Engineer: The target is the IrrE N-terminal-like domain-containing protein from Moorella: MQEYIIKAVNDLVKKYNTRDPLKLAECLGIKIFHYPFRKIKGMVLEFMGRKLIGINSSLPKAEQIIIVGHEIGHDQLSPAGLGYFFMVENTCIITGSEEYRANAFTAELLLAEERPRYGQTIEEFAAELGVPPELVKIKFIK
The starting binder is a nanobody, numbered sequentially along the chain: QVQLVESGGGLVQAGGSLRLSCAASGSNFAYSTAGWYRQAPGKQRELVAAISFVEHITYADSVKGRFTLSRDNAKNTVYLQMNSLKPEDTAVYYCNVRRGRDYWGQGTQVTVSS

Predicted structure:
């Protein structure tokens, strides 16, 4: 994982003393709304100087938390600083440089203090935590 | 550092209930994986229930439907409600919190008599 992503996460955690994506969004002044989208998992956008994260309320709670972390990653790591992003149903998490950066941000935010138990496979570890194996692989396999 | 204090163990008749508590000092339970393990005599320590930082809960098959794990982040406390207890549930129960490393409580004895 690239060092600037680790630094971005560490700087936020030091500043706000939280790894909880929902609390972190609040600290960043990002408004969160929930809606039962049909195909969109989440989005982040800026409108008239205000940042918004939309989260699909039909998704399991664990996935909603992960998506908030992902959308904060887009907000924090976008080269332009401003933008809008959509995470659609069946989007592959491991492709695209922007999606990789948001996923790496999320993996570092959520998994920095986690590690597999002795003899535990990556799949078993991911299932225990309730996270996609792809996030675990980004953090622990390089 | 994290220190864990377990309570709520004891002797109970089969079919009874107990509620275990594990209070953590050093705070920041909100994004830590926490849970309960148990060890019966002559057996290896096994997972009973765990709650992850995304609030995903995993139960051992042997306790599903009988045990309920919950967490109160404001009190830095993890609870295990154990209902319909069986003699096979007899063990020392250990609280576990993961924060960079595993932290363990001293254990609390649960004994279920027939």
């Amino acid at each position: 994982m690239q060092e600037y992503i680790i630094k971005a996460v560490n700087d936020l955690v030091k500043k706000y003393n939280t790894r909880d994506p929902l609390k972190l969004a609040e600290c960043l002044g990002i408004k969160i709304f929930h809606y039962p989208f049909r195909k969109i998992k989440g989005m982040v956008l800026e409108f008239m100087g205000r940042k918004l994260i939309g989260i699909n309320s039909s998704l399991p709670k664990a996935e909603q938390i992960i998506i908030v972390g992902h959308e904060i990653g887009h907000d924090q790591l976008s080269p332009a600083g401003l933008g809008y992003f959509f995470m659609v149903e069946n989007t592959c998490i491991i492709t695209g440089s922007e999606e990789y950066r948001a996923n790496a941000f999320t993996a570092e935010l959520l998994l920095a203090e986690e590690r597999p138990r002795y003899g535990q496979t990556i799949e078993e570890f991911a299932a225990e935590l309730g996270v996609p194996p792809e996030l675990v692989k980004i953090k622990f396999i390089k | 550092q994290v220190q864990l204090v377990e309570s709520g163990g004891g002797l109970v008749q089969a079919g009874g209930s107990l509620r275990l508590s594990c209070a953590a000092s050093g705070s920041n339970f909100a994004y830590s994986t926490a849970g309960w393990y148990r060890q019966a005599p002559g057996k290896q320590r096994e997972l009973v229930a765990a709650i992850s930082f995304v609030e995903h809960i995993t139960y051992a098959d042997s306790v599903k439907g009988r045990f309920t794990l919950s967490r109160d982040n404001a009190k830095n406390t993890v609870y295990l409600q154990m209902n319909s207890l069986k003699p096979e549930d007899t063990a020392v129960y250990y609280c576990n919190v993961r924060r960079g490393r595993d932290y363990w409580g001293q254990g609390t004895q649960v004994t279920v008599s027939s």
No measured affinities support anything said here about binding; structures and outcomes alike are computed predictions.

Engineer: The first step is T33H/R99N. In the starting design, T33 in CDR1 hydrogen-bonds to the target's E114, while R99 in CDR3 only grazes the target's E113. Does the pair strengthen the predicted hold on the target?

Analyst: No, predicted binding gets much weaker, so the starting design remains the baseline. The variant has no reliable modelled pose, so its new contacts can't be read. Histidine is bulkier than threonine and may fit poorly beside E114, but the pair doesn't show which substitution does the harm.

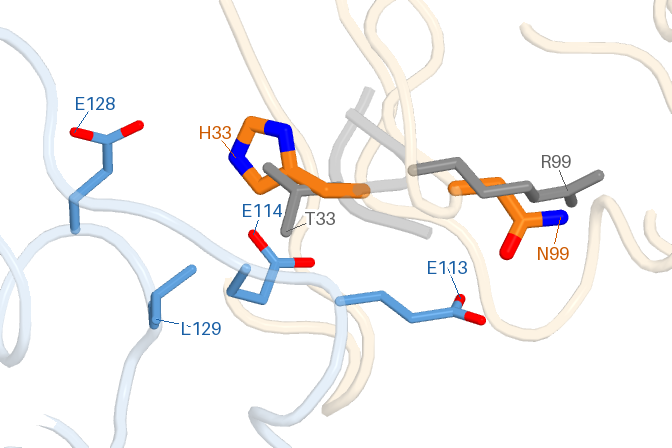
Close-up of T33H/R99N, old side chains gray and new ones orange, with target residues E113, E114, E128 and L129 in blue. These views use one predicted model apiece and draw its polar contacts as dashes; some don't hold up in repeat predictions, and the text doesn't count them.

Engineer: Next is F53Y. F53, in CDR2, lies against the target's L110, L111, E114, L129 and V131. What happens to predicted binding?

Analyst: It decreases sharply, and the baseline stays. Again the model offers no dependable pose. Tyrosine keeps the aromatic ring but adds a polar hydroxyl, which is probably unwelcome among so many greasy target side chains.

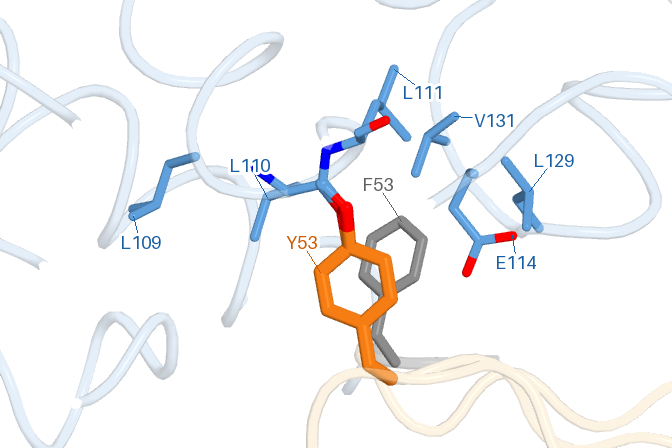
Close-up of F53Y, with target residues L109, L110, L111, E114, L129 and V131.

Engineer: Now T33S/S52A. T33 holds the target's E114 by a hydrogen bond; S52, in CDR2, hydrogen-bonds to the backbone of the target's L129 and touches its side chain. Does predicted binding rise?

Analyst: No, it falls, though less drastically than in the first two steps. The baseline is unchanged. The pose is too uncertain to read contacts from. Alanine has no side-chain hydroxyl, so the S52 hydrogen bond can't survive, which may contribute; the share owed to T33S is unknown.

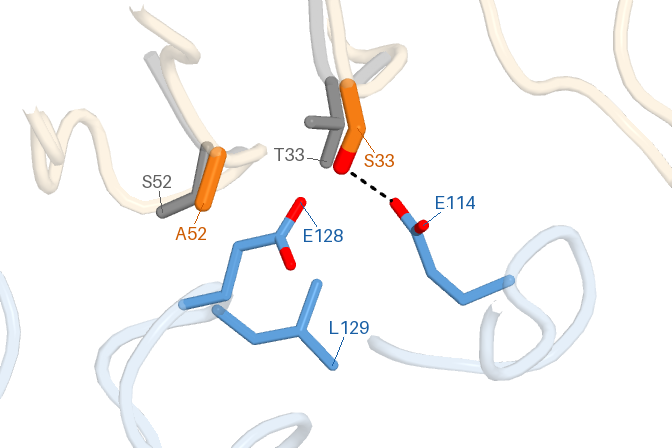
Close-up of T33S/S52A, with target residues E114, E128 and L129.

Engineer: R101E reverses a charge in CDR3, where R101 makes no lasting contact with the target. Is the variant predicted to bind less well than the baseline?

Analyst: No, about equally well, so it isn't carried forward. E101 finds no steady partner either, which fits the flat result. The binder's R99 does gain a modelled salt bridge with the target's E113, without visible benefit.

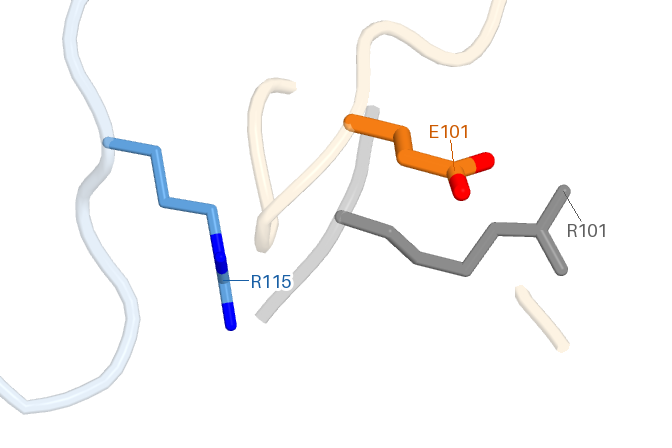
Close-up of R101E, with target residue R115.

Engineer: T33K/R98D comes next. T33 bonds to the target's E114. R98, in CDR3, hydrogen-bonds to the backbone of the target's R115 and lies along R117, despite their matching charges. How is the predicted favourability of binding affected?

Analyst: It goes down, by a large margin, and the baseline stands. No trustworthy pose emerges. R98D does remove a like-charge clash with R117, yet that brings no rescue; an acid there would also sit near the target's E114, a plausible source of repulsion. The two effects can't be separated.

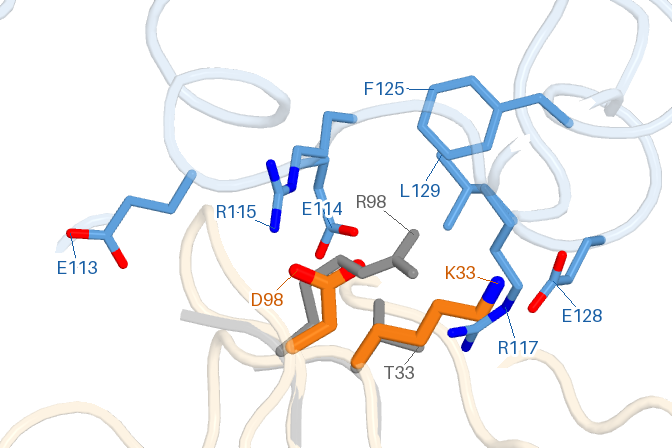
Close-up of T33K/R98D, the variant laid onto the earlier design's pose, with target residues E113, E114, R115, R117, F125, E128 and L129.

Engineer: N96Q/R98Q is a milder change in CDR3. N96 just brushes the target's R117, and R98 has the contacts already described. Is predicted binding preserved, improved or reduced?

Analyst: Reduced, and the baseline doesn't move. Q98 still hydrogen-bonds to the backbone of R115 and now touches E114, but Q96 has no steady contact, and the binder's Y37 loses its hydrogen bond to R117. Glutamine can't supply arginine's positive charge near E114, a possible reason, though N96Q clouds it.

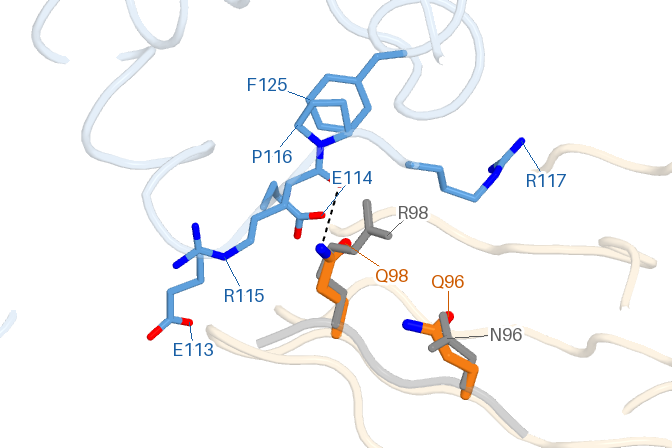
Close-up of N96Q/R98Q, with target residues E113, E114, R115, P116, R117 and F125.

Engineer: Y31N/V54S touches two loops. Y31 in CDR1 leans on the target's R19; V54 in CDR2 nestles against A62 and I65. Does this strengthen the predicted hold?

Analyst: No, it stays roughly where it was, and the baseline is kept. N31 hydrogen-bonds to the backbone of the target's R19 and D20, and S54 to that of L129. But S54 gives up I65, and the binder's T58 loses its bond to the backbone of E128. New polar contacts may simply be offsetting the losses.

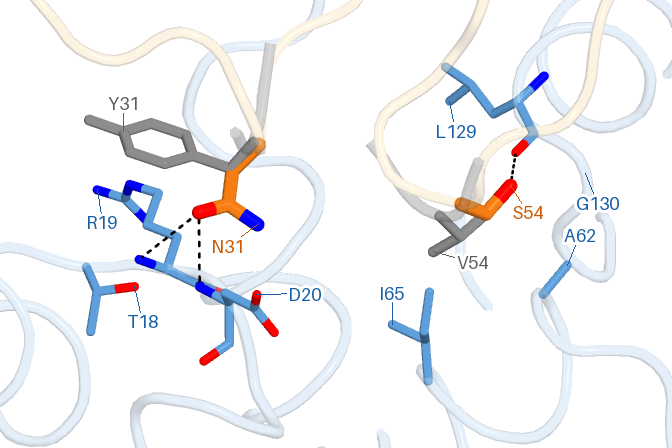
Close-up of Y31N/V54S, with target residues T18, R19, D20, A62, I65, L129 and G130.

Engineer: Back to position 53 with F53L. The phenylalanine still spans L110, L111, E114, L129 and V131 on the target. What happens to predicted binding?

Analyst: It increases, and F53L becomes the baseline. L53 itself touches only L110, but neighbouring V54 now reaches L110 and E55 reaches I65. R99 also pairs with E113, though that same gain came with no improvement in R101E. Perhaps a smaller greasy side chain lets its neighbours settle closer.

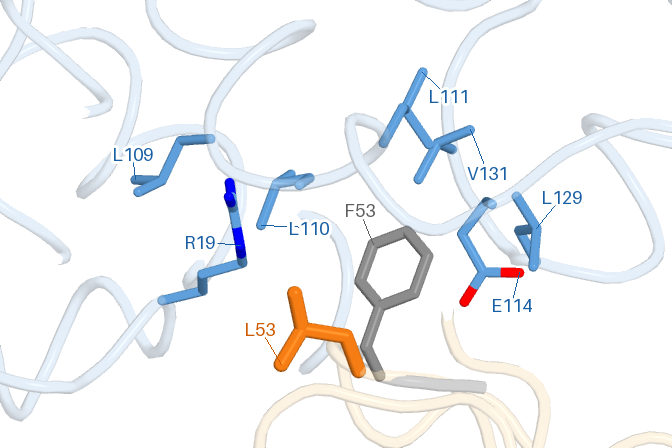
Close-up of F53L, with target residues R19, L109, L110, L111, E114, L129 and V131.

Engineer: On that baseline, A30Q/G100E. A30 in CDR1 has no steady target contact, and G100 in CDR3 shares a backbone-to-backbone hydrogen bond with the target's E113. Does predicted binding rise?

Analyst: Yes, it rises strongly, and both substitutions join the baseline. Q30 hydrogen-bonds to the target's D20 and rests against it, while E100 only skims E113 and R115. Some contacts elsewhere disappear, including R98's bond to the backbone of R115. A longer polar side chain at 30 plausibly helps, but the pair leaves the credit undivided.

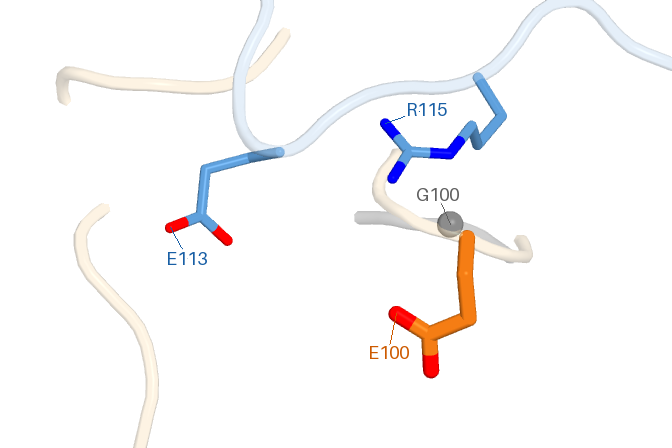
Close-up of G100E, the old binder laid onto the new pose, with target residues E113 and R115.

Engineer: Q30Y/Y31Q swaps two neighbours in CDR1. Q30 holds the target's D20, and Y31 hydrogen-bonds to the backbone of R19 and touches its side chain. Is the variant predicted to bind less well than the baseline?

Analyst: No, it binds better, and the swap is carried forward. Y30 now lies against the target's V13, N17, T18 and R19 and hydrogen-bonds to R19 and E113, whereas Q31 has no steady contact. Tyrosine's large, partly polar ring probably suits this mixed surface, although the two substitutions aren't tested apart.

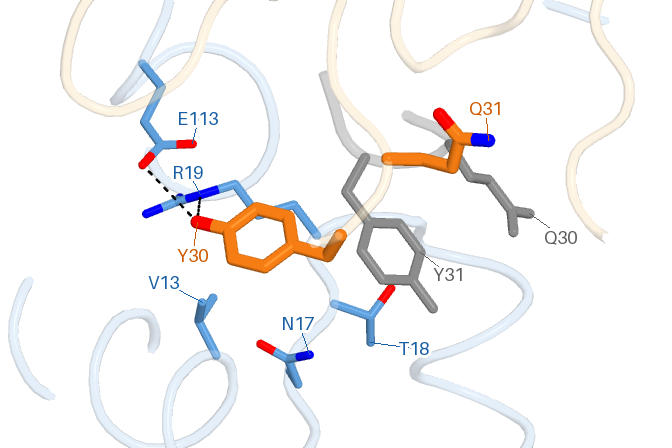
Close-up of Q30Y/Y31Q, the old binder laid onto the new pose, with target residues V13, N17, T18, R19 and E113.

Engineer: L53K puts a charge where L53 touches the target's R19 and L110. How does the predicted favourability change?

Analyst: It goes down, by a lot, and the baseline holds. K53 makes a salt bridge with E114 and a hydrogen bond to the backbone of L110, yet these apparently don't compensate. A likely cost is placing a charged group against a greasy patch.

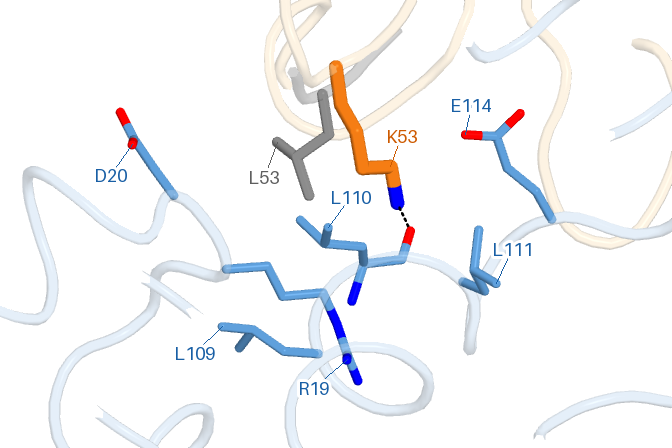
Close-up of L53K, with target residues R19, D20, L109, L110, L111 and E114.

Engineer: H56K/R98G is next. H56 in CDR2 hydrogen-bonds to the backbone of the target's A127 and touches L129 and G130. R98 now forms salt bridges with E114 and E128. Is predicted binding preserved, improved or reduced?

Analyst: Reduced, heavily, with the baseline unchanged and no dependable pose to examine. Glycine has no side chain, so R98's salt bridges must go, a probable part of the loss. H56K may add to it.

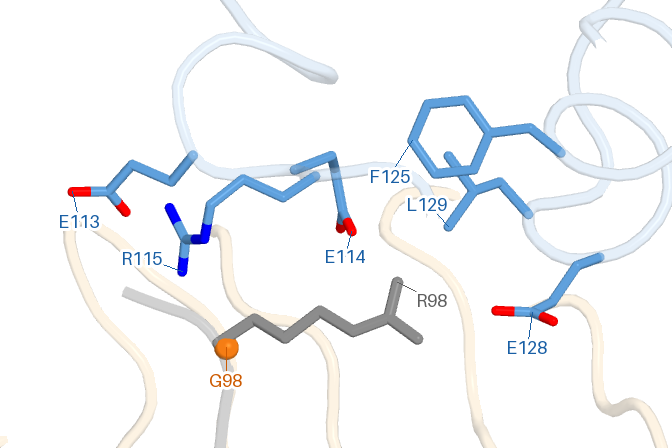
Close-up of R98G, the variant laid onto the earlier design's pose, with target residues E113, E114, R115, F125, E128 and L129.

Engineer: L53S trades the leucine, still against R19 and L110, for something small and polar. Does it strengthen the predicted hold?

Analyst: No, binding is predicted to be far weaker, so L53 stays in the baseline. S53 scarcely meets L110. Q31 picks up contacts with the target's R19 and E113, but they don't make up for it. The lost greasy surface is the likeliest explanation.

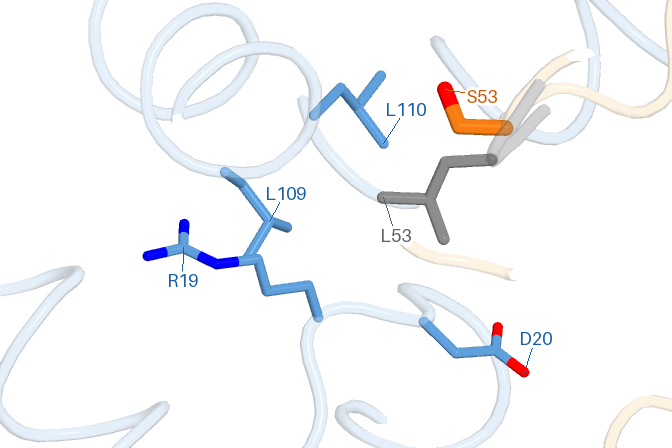
Close-up of L53S, with target residues R19, D20, L109 and L110.

Engineer: H56K returns, now as H56K/R101Q. H56 has the same contacts with A127, L129 and G130, and R101 merely skims the target's R115. What happens to predicted binding?

Analyst: It decreases, and the baseline remains. K56 still rests against L129 and G130 but loses the hydrogen bond to A127's backbone; Q101 hardly differs from R101. R98 also loses its salt bridge with E128 and sits near the like-charged R115. Those losses may explain the drop, without singling out either substitution.

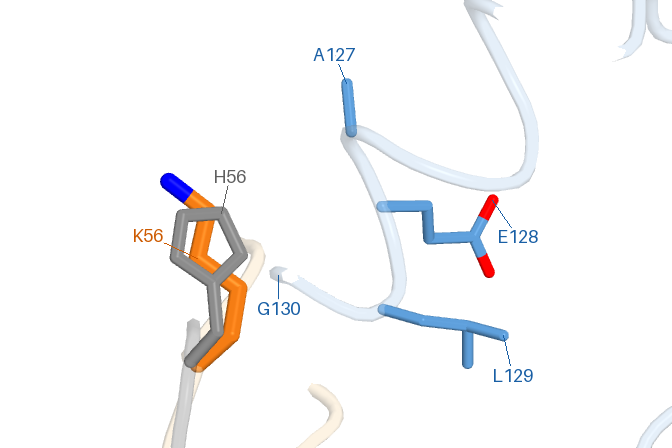
Close-up of H56K, with target residues A127, E128, L129 and G130.

Engineer: R101Q/D102W also falls in CDR3. R101 has that same faint contact with R115, while D102 forms a salt bridge with it. Does predicted binding rise?

Analyst: No, it falls steeply, and the baseline is kept. W102 lies against the target's R115 and R117, but Q101 has no steady contact. Tryptophan carries no negative charge to pair with R115, so the lost salt bridge is a reasonable suspect.

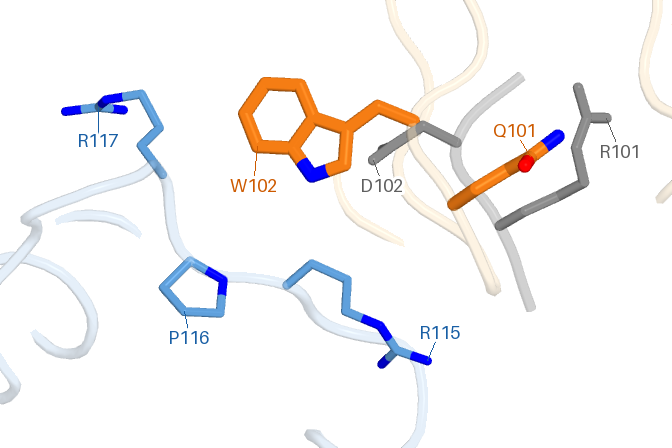
Close-up of R101Q/D102W, with target residues R115, P116 and R117.

Engineer: L53M/R99Y keeps position 53 greasy. L53 touches R19 and L110; R99 has a salt bridge with the target's E113 and a backbone hydrogen bond to R115. Is this predicted to bind less well than the baseline?

Analyst: Yes, much less well, and the baseline stays. M53 keeps L110 but not R19, and Y99 just grazes E113. E55 gains a salt bridge with the target's K61, to no evident advantage. Losing arginine's charge beside E113 may matter, but L53M could share the blame.

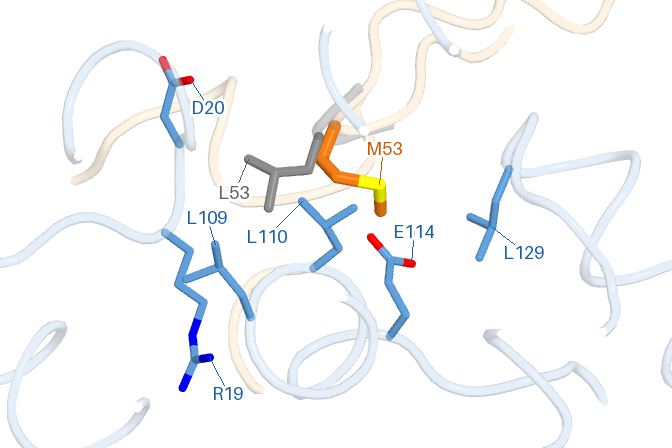
Close-up of L53M, with target residues R19, D20, L109, L110, E114 and L129.

Engineer: R99P changes that arginine alone, with its E113 salt bridge and backbone bond to R115. How is the predicted favourability affected?

Analyst: It goes down, again by a large margin, so the baseline stands. P99 only brushes E113, and D102 loses its salt bridge with R115 as well. Uncharged proline can't replace arginine's pairing with E113, which probably accounts for part of the loss.

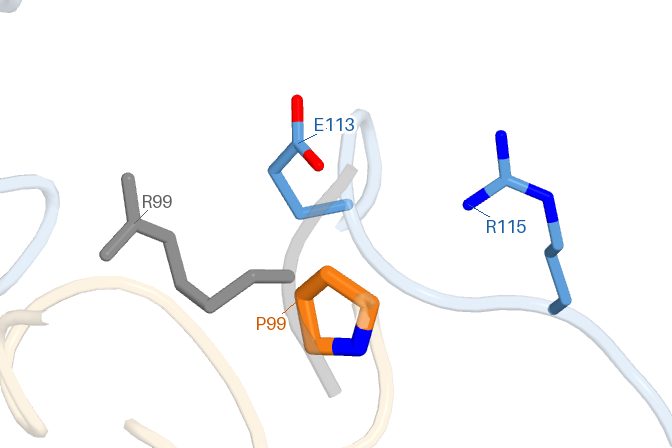
Close-up of R99P, with target residues E113 and R115.

Engineer: Which design is best overall, then?

Analyst: The baseline reached with Q30Y/Y31Q, which differs from the start by A30Y, Y31Q, F53L and G100E. It is predicted to bind far better than the starting design, with a confidently modelled interface.
The best design: QVQLVESGGGLVQAGGSLRLSCAASGSNFYQSTAGWYRQAPGKQRELVAAISLVEHITYADSVKGRFTLSRDNAKNTVYLQMNSLKPEDTAVYYCNVRRERDYWGQGTQVTVSS

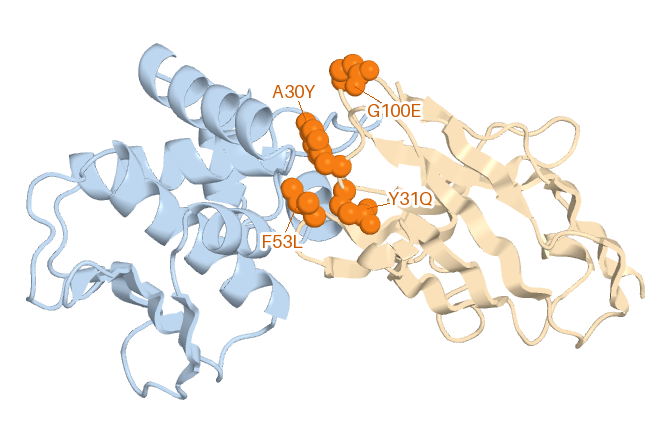
The whole final complex, target pale blue and binder pale orange, with side chains that differ from the start as orange spheres.

Engineer: What does this target want from a binder?

Analyst: The predictions favor a medium-sized greasy side chain at 53, against the target's L110. Leucine beats phenylalanine there, and tyrosine, lysine and serine each fail badly on their own; methionine is unresolved, since it came with R99Y.

They also favor positive charge in CDR3 facing the target's acids: R99 toward E113, and R98 toward E114 and E128. R99P alone is costly. Every replacement of R98 loses too, though always alongside another substitution. D102 supplies the opposite charge for R115, and its one replacement, also paired, does poorly.

In CDR1, tyrosine at 30 looks well suited to the surface around V13 to R19, with the caveat that it arrived together with Y31Q. T33, S52 and H56 are best kept for their hydrogen bonds; changes there lose every time, but never in isolation. Position 101 is more forgiving, as R101E alone is neutral.

What to avoid is polarity or charge at 53, and giving up the charged partners at 98, 99 and 102. A new salt bridge or hydrogen bond isn't enough by itself: L53K gains both and is still predicted to be far worse.